# Nanobody edits against a DUF397 domain-containing protein

The target is a DUF397 domain-containing protein from Actinomycetes.

Target sequence: MDTDIRSADRPDVRPGRSVAADSLGPLPWRKSRASGAGNCVELAPVADGVVAVRHSQDPHGPALIYSAAEIAAFVAGAKDGEFDDLLA

Starting nanobody, numbered sequentially rather than by an antibody scheme: EVQLVESGGRLVRTGGSLRLSCAASGFTFSKYNMGWFRQAPGKEREVVAAISPRGDSTWHADSVKGRFTISRDNAKNTVYLQMNSLKPEDTAVYYCAAQGVDTSTGLLDYYWGQGTQVTVSS

A model of the two together, with the target as the first chain:
């Protein structure tokens, strides 16, 4: 199985793109410990300053590409409760 | 030309320690995520540890947490894996990998080494 080293098309991972998650190669995808074994949001670092986001139950589906600054702003807003009304 | 050359794999006893090295060339090492992966016979390749370009963020698989430590030396273009308290289930070919973005195209690059064999005897 030494032929599984990446020779496929390289996705465009500039922030704002959506790519097939499995086209990003093997990434250390993480989910919150607050998530159970079920469906969850997963994040992975793709490159310096570039973060991918996917749904854990769709690893062959789309991954959204964001800058680290965009994710940092989202995390800060989430900590401040800015999105809590969407969760009702 | 991109090259990733792993070294340090050998036969060790259960409970032993080993340090793997990966020398990189042909790309701007300090801009790439680096990782260690392993593949045991008949198994899929799995990520063991990863480290951010500056070395300020690391991740380790649960199976190796507390036993393995990834590090990098950007002045030497080298990534390391310190492996302690080795177990027979750690037996695998260990691969160094680099992942980053080609700044001229915005396309994802990733590169693999040829691997180094680690065998842990009981």
């Amino acid at each position: 199985m030494d032929t599984d080293i990446r020779s496929a098309d390289r996705p465009d991972v500039r922030p704002g793109r959506s790519v097939a998650a499995d086209s990003l190669g093997p990434l250390p995808w993480r989910k919150s410990r607050a998530s159970g074994a079920g469906n969850c949001v997963e994040l992975a670092p793709v490159a310096d300053g570039v973060v991918a986001v996917r749904h854990s139950q769709d690893p062959h589906g789309p991954a959204l590409i964001y800058s680290a600054a965009e994710i940092a702003a989202f995390v800060a807003g989430a900590k401040d409760g800015e999105f809590d009304d969407l969760l009702a | 030309e991109v090259q990733l050359v792993e070294s340090g794999g050998r036969l060790v006893r259960t409970g032993g320690s080993l340090r793997l090295s990966c020398a990189a060339s042909g790309f701007t090492f300090s801009k790439y995520n680096m990782g260690w992966f392993r593949q045991a016979p008949g198994k899929e390749r799995e990520v063991v540890a990863a480290i951010s370009p500056r070395g300020d963020s690391t991740w380790h698989a649960d199976s190796v947490k507390g036993r393995f430590t990834i590090s990098r030396d950007n002045a030497k273009n080298t990534v390391y894996l310190q492996m302690n308290s080795l177990k027979p289930e750690d037996t695998a070919v260990y691969y160094c990998a680099a992942q980053g973005v080609d700044t001229s195209t915005g396309l994802l690059d990733y590169y693999w080494g040829q691997g180094t064999q680690v065998t842990v005897s009981s």

All structures and binding effects described here are inferred by computation, not observed in experiments.

## The binder's CDR3 loop

In round 1, Gly106→Ile and Asp109→Ser, placed in the starting design, are predicted to be unfavorable to binding. Neither design has a reliable position on the target, so contacts cannot explain the difference. The starting design stays, as only improvements are carried forward.

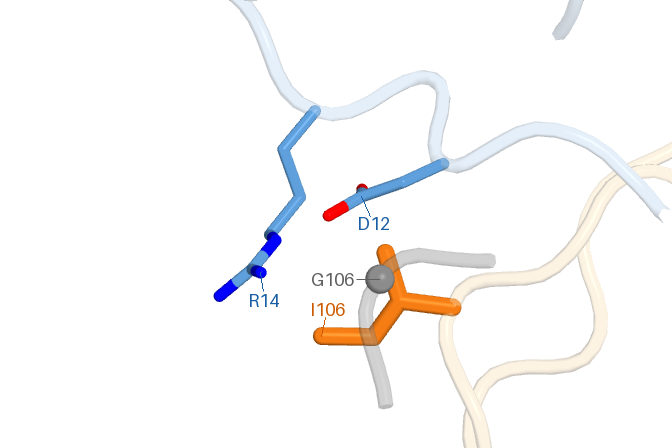
Gly106→Ile near target Asp12 and Arg14, with the old side chain gray, the new one orange and target residues blue. Each close-up shows one of several predicted models, with close polar atoms joined by dashes; the discussion ignores those that don't recur across predictions.

In round 2, the predicted affinity of the variant with Gln99→Asn and Thr103→Arg comes out far ahead of the start. A defined pose emerges, in which Asn99 hydrogen-bonds to the backbone of target Leu24 and Pro26, while Arg103 only grazes target Asp48. A short amide plausibly suits this exposed backbone, although the two edits are not tested apart. Both are carried forward.

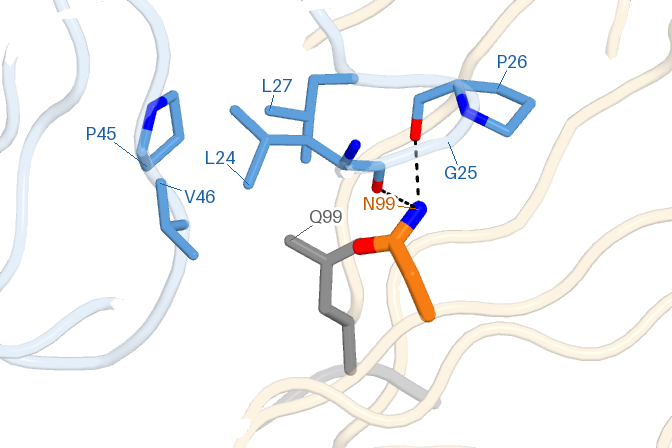
Gln99→Asn near target Leu24 to Leu27, Pro45 and Val46.

With Val101→Met and Asp102→Tyr in round 3, the modelled complex seems more loosely bound than the best design so far. Val101 packs against target Val13 and Ala47, whereas methionine only brushes Ala47. Tyrosine gives up the salt bridge to target Arg10, and binder Asn33 and Ser57 also lose contacts. No single loss can be blamed.

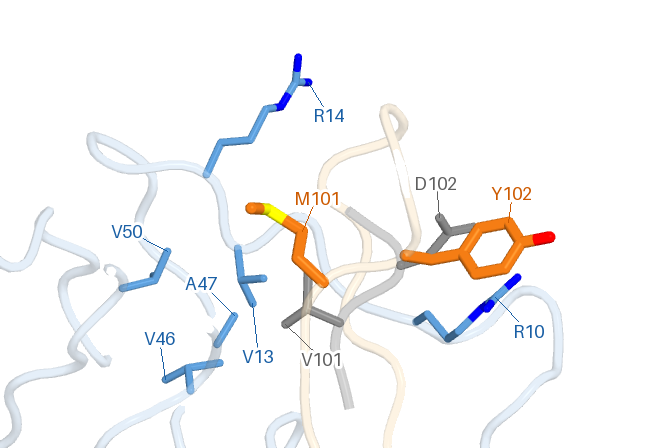
Val101→Met and Asp102→Tyr near target Arg10, Val13 and Ala47.

In round 4, Asn99→Phe and Asp109→Lys are predicted to be strongly unfavorable. The pose becomes uncertain. Phenylalanine cannot make asparagine's side-chain hydrogen bonds, and lysine puts a positive charge where Asp109 pairs with target Arg10, so either edit could be responsible.

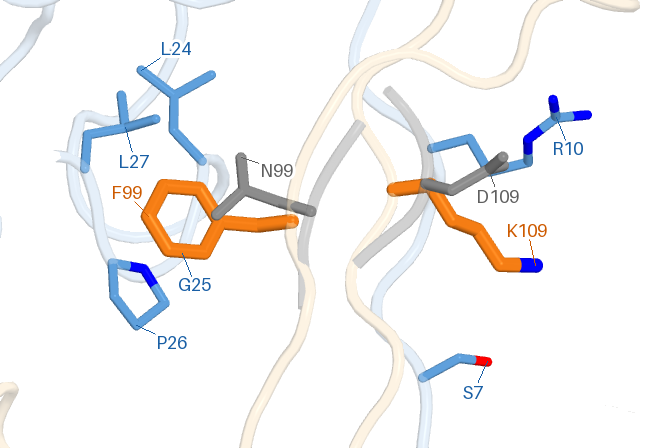
Asn99→Phe and Asp109→Lys, overlaid on the earlier pose, near target Arg10 and Leu24 to Leu27.

## CDR2 position 52 and the CDR3 contacts

In round 5, the computed affinity with Ser52→Gly and Tyr110→Phe comes out about even with the best design so far. Position 52 skims target Pro28 either way. Phe110 keeps the backbone hydrogen bond to target Ala8 and the packing against Ala8, Gly25 and Pro26, losing only Ser23, which suggests the hydroxyl is dispensable. Neither edit is kept.

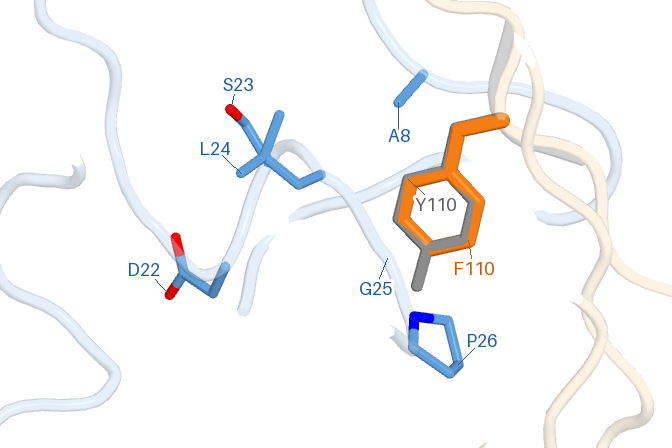
Tyr110→Phe near target Ala8 and Asp22 to Pro26.

With Gly106→Ala and Leu108→Asn in round 6, the modelled complex seems far more loosely bound. Beforehand, Gly106 and Leu108 pair backbone to backbone with target Val13 and Pro11, respectively, and the leucine nestles among target Pro11, Val13 and Leu24. The variant has no dependable pose, possibly because a polar amide suits that hydrophobic patch poorly.

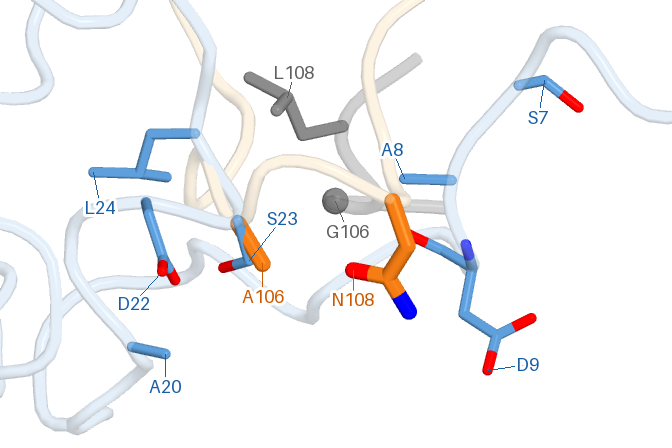
Leu108→Asn and Gly106→Ala, overlaid on the earlier pose, near target Ser7 to Asp9 and Asp22 to Leu24.

In round 7, Ser52→Asp and Leu107→Val are predicted to be strongly unfavorable. Asp52, like serine, hardly reaches target Pro28. Leu107 lies against target Arg10 and Asp12, but the shorter valine reaches only Arg10, and binder Asp102 loses its salt bridge. These modest changes do not readily explain so large a drop.

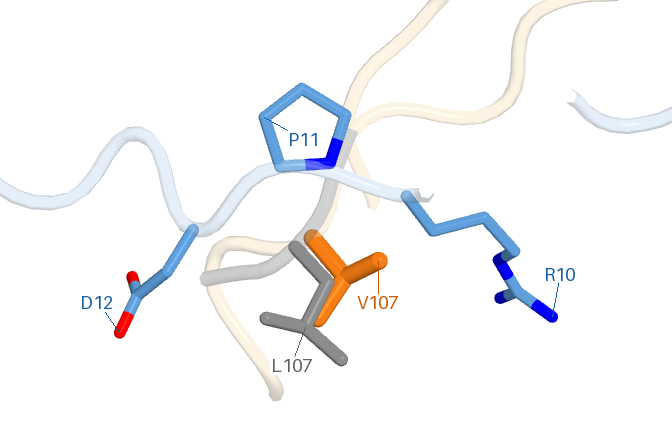
Leu107→Val near target Arg10, Pro11 and Asp12.

In round 8, the predicted affinity of the Asp102→Gly variant comes out about even. The salt bridge to target Arg10 disappears, as does the packing of binder Val101 against target Val13, while binder Asn33 gains a hydrogen bond to the target's Pro45 backbone. This salt bridge appears expendable, but the edit is not kept.

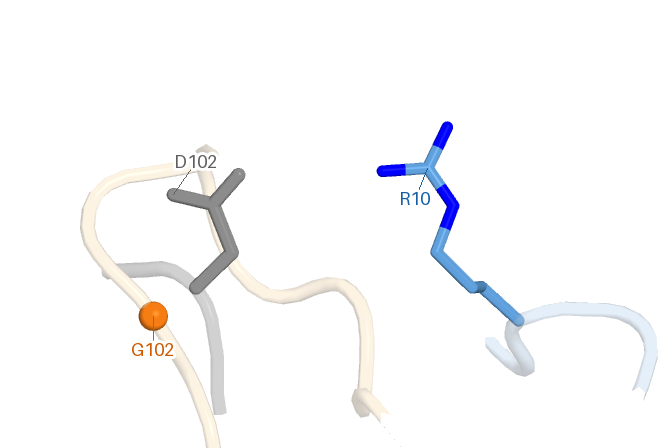
Asp102→Gly near target Arg10.

With Arg103→Lys in round 9, the modelled complex seems about as tightly bound. Arginine only grazes target Asp48 and lysine makes no lasting contact, so there is probably little to lose. Arg103 stays.

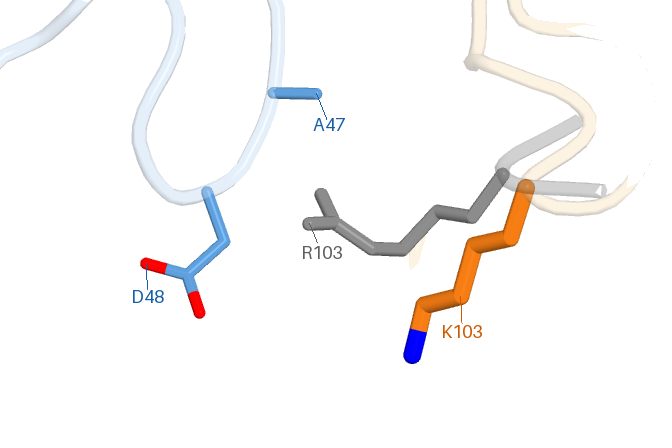
Arg103→Lys near target Ala47 and Asp48.

In round 10, Asn99→Met and Tyr110→Ser are predicted to be unfavorable. Methionine trades hydrogen bonds for packing against target Leu24, Gly25 and Leu27. Serine makes only glancing contacts, losing the ring's packing and the backbone bond to target Ala8, and binder Ser57 leaves target Pro28. The new hydrophobic contacts apparently do not offset these losses.

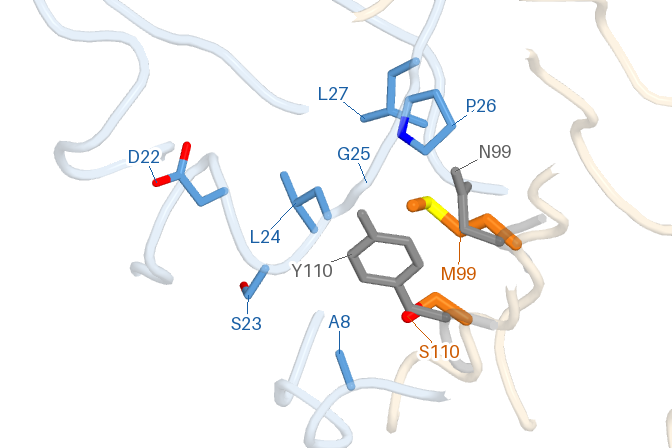
Tyr110→Ser and Asn99→Met near target Ala8 and Asp22 to Leu27.

## The surface around target Pro26 and Pro28

In round 11, the computed affinity with Trp59→Ile in CDR2 comes out behind the best design so far. Tryptophan covers target Pro28 and Trp29, whereas isoleucine meets Pro28 and Arg30. The pose shifts, with binder Phe37 replacing binder Val47 and Ala50 against target Pro26. The broad indole ring may help hold this face in register.

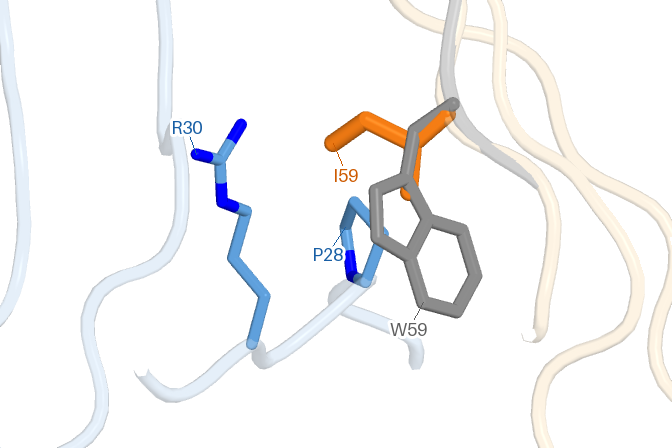
Trp59→Ile near target Pro28 and Arg30, with the old binder overlaid on the new pose.

With Ala50→Tyr and Tyr110→Trp in round 12, the modelled complex seems more loosely bound. In CDR2, Ala50 fits against target Pro26, Leu27 and Pro28, while tyrosine meets Pro28 and Pro45 in a shifted pose. Trp110 loses the bond to target Ala8 and bonds to the Leu24 backbone instead. Extra bulk at either position may displace the binder.

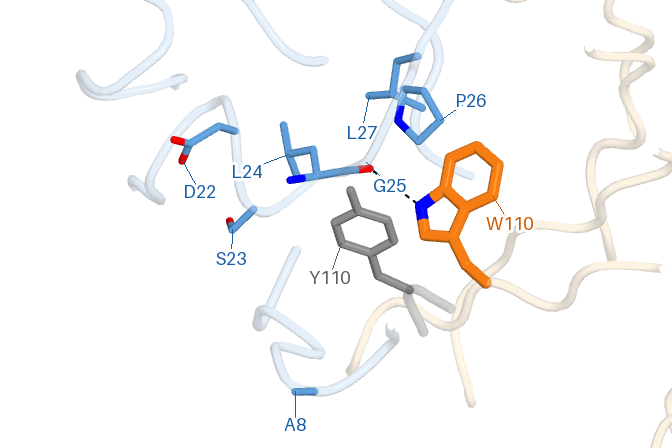
Tyr110→Trp near target Ala8 and Asp22 to Leu27.

## The region of target Arg10 to Arg14 and Leu24

In round 13, Leu108→Val is predicted to be unfavorable. Valine keeps the backbone bond to target Pro11 and the packing against Pro11 and Val13, but no longer reaches Leu24. Binder Asn99 also loses its bond to that residue. Leucine's extra length seems to let it bridge two target segments.

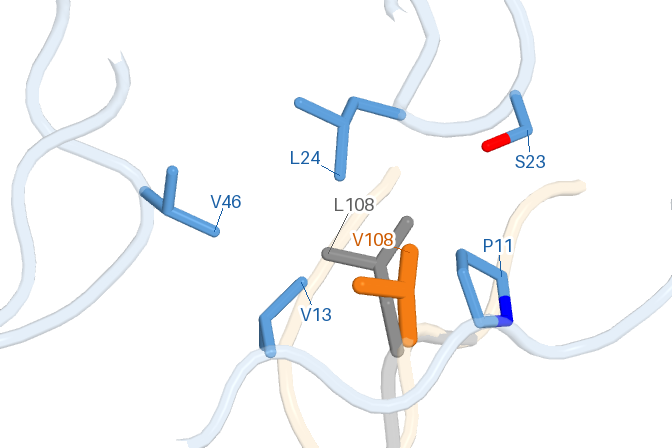
Leu108→Val near target Pro11, Val13, Leu24 and Val46.

In round 14, the predicted affinity with Ala50→Ile and Leu107→Ile comes out far behind. No reliable pose remains to show why. A branched side chain could crowd alanine's place against target Pro26 to Pro28, or fit less well than leucine against target Arg10 and Asp12.

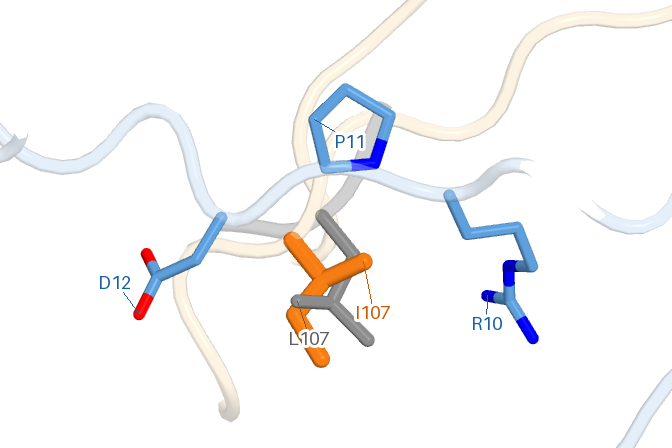
Leu107→Ile near target Arg10, Pro11 and Asp12.

With Asn99→Leu in round 15, the modelled complex seems far more loosely bound. This edit alone leaves the pose uncertain. Leucine resembles asparagine in size and shape, but its side chain cannot hydrogen-bond to the backbone of target Leu24 and Pro26, which argues that polarity matters here.

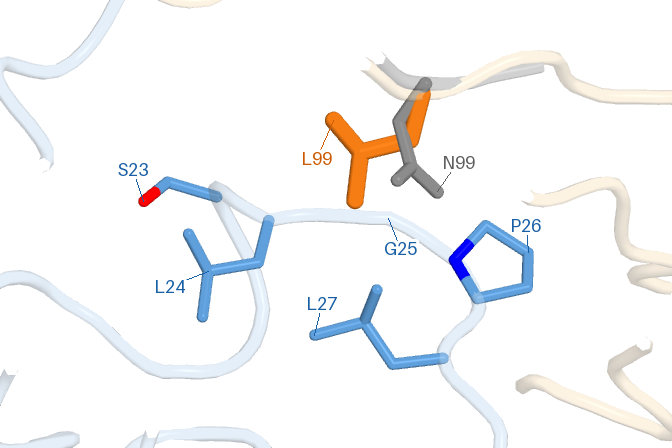
Asn99→Leu, overlaid on the earlier pose, near target Ser23 to Leu27.

In round 16, Ser52→Tyr and Leu108→Asn are predicted to be strongly unfavorable. As in round 6, the binder cannot be placed reliably. The shared loss of leucine's packing against target Pro11, Val13 and Leu24 is a plausible cause, although a bulky ring near target Pro28 may contribute.

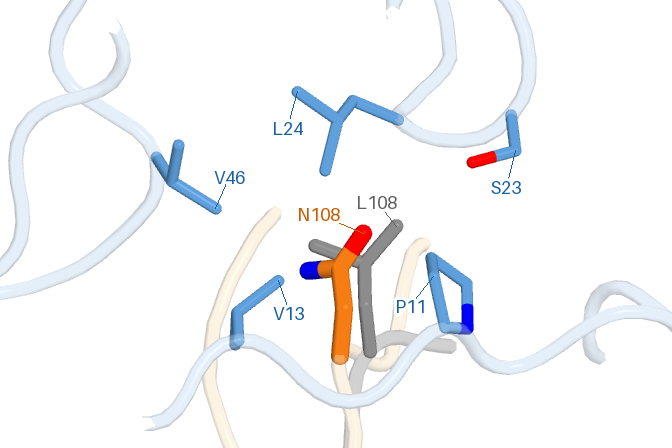
Leu108→Asn near target Pro11, Val13, Leu24 and Val46.

In round 17, the computed affinity with Val101→Arg and Gly106→Arg comes out ahead of the best design so far. Arg101 gives up target Val13, keeps Ala47 and hydrogen-bonds to the Asp48 backbone. Arg106 retains the backbone bond to target Val13, packs against Asp12 and Arg14, and forms a salt bridge with Asp12, despite the like charge of Arg14.

Elsewhere, binder Asn33 and Ser57 gain hydrogen bonds to target Pro45 and Arg30, respectively. Binder Asn99 exchanges its bond to target Leu24 for packing, and binder Asp102 loses its salt bridge. The long arginines may help by reaching new polar partners, but their contributions cannot be separated. Both are carried forward.

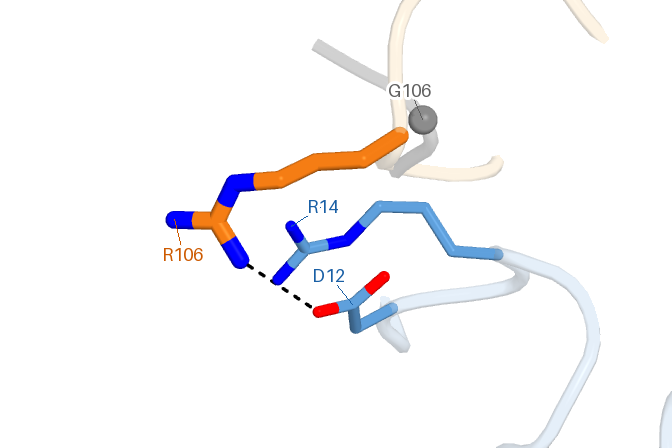
Gly106→Arg near target Asp12 and Arg14.

With Asn99→Ile and Tyr110→Asn in round 18, the modelled complex seems far more loosely bound than the round 17 design. The pose is no longer dependable. Isoleucine cannot supply the side-chain hydrogen bond to target Pro26, and asparagine lacks the ring that rests on target Ala8, Gly25 and Pro26. Both losses may matter.

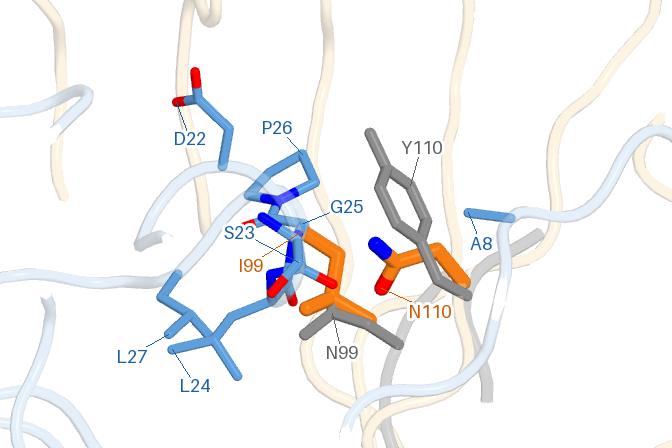
Tyr110→Asn and Asn99→Ile, overlaid on the earlier pose, near target Ala8 and Asp22 to Leu27.

## CDR2 position 53

In round 19, Pro53→Trp, placed in the best design so far, is predicted to be favorable to binding. Proline makes no lasting contact, whereas tryptophan lies against target Pro45, Ala47 and Asp48. The large ring probably covers enough extra surface to outweigh the lost hydrogen bond between binder Asn33 and target Pro45. The edit is kept.

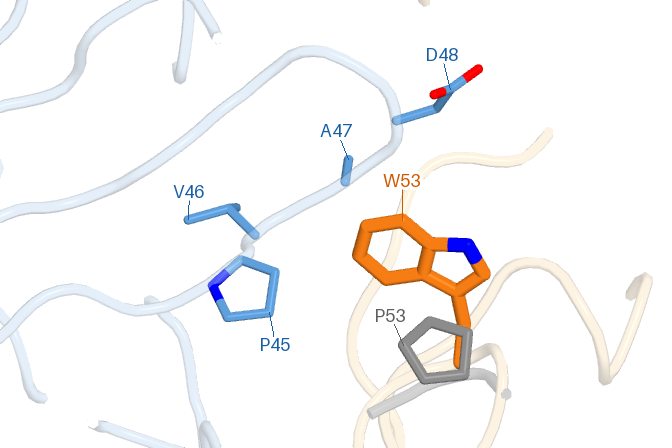
Pro53→Trp near target Pro45 to Asp48.

## The whole interface

The best design overall carries Pro53→Trp, Gln99→Asn, Val101→Arg, Thr103→Arg and Gly106→Arg. It is predicted to bind far better than the start, with moderate confidence in the modelled interface.

Its sequence: EVQLVESGGRLVRTGGSLRLSCAASGFTFSKYNMGWFRQAPGKEREVVAAISWRGDSTWHADSVKGRFTISRDNAKNTVYLQMNSLKPEDTAVYYCAANGRDRSTRLLDYYWGQGTQVTVSS

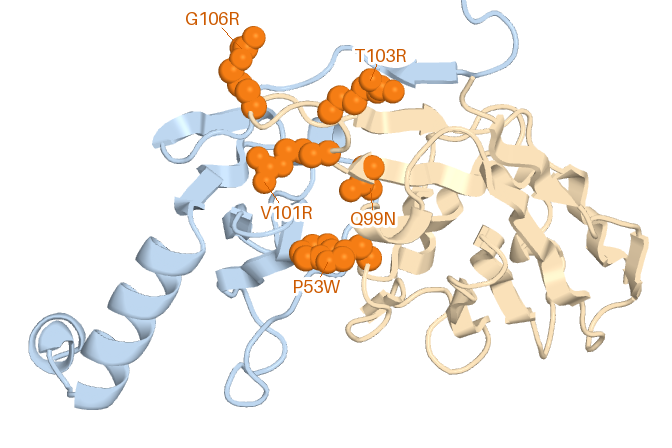
The final complex, with the target pale blue, the binder pale orange and side chains that differ from the start as orange spheres.

The predictions favor a binder whose residues 106, 108, 110 and 112 pair backbone to backbone with target Val13, Pro11, Ala8 and Arg6, respectively. Single edits support a small hydrogen-bonding amide at binder position 99, a leucine at 108 long enough to reach target Leu24, and tryptophans at 53 and 59 to cover the surfaces around target Pro45 and Pro28.

Paired edits suggest, less firmly, arginines at binder positions 101 and 106, alanine at 50, leucine at 107, an acid at 109 facing target Arg10, and tyrosine or phenylalanine at 110. Positions 102 and 103 tolerate glycine and lysine, respectively. The predictions disfavor hydrophobic residues at 99, shorter or polar ones at 108 and isoleucine at 59, along with combinations that enlarge 50 or 52, put valine or isoleucine at 107, or remove the ring at 110.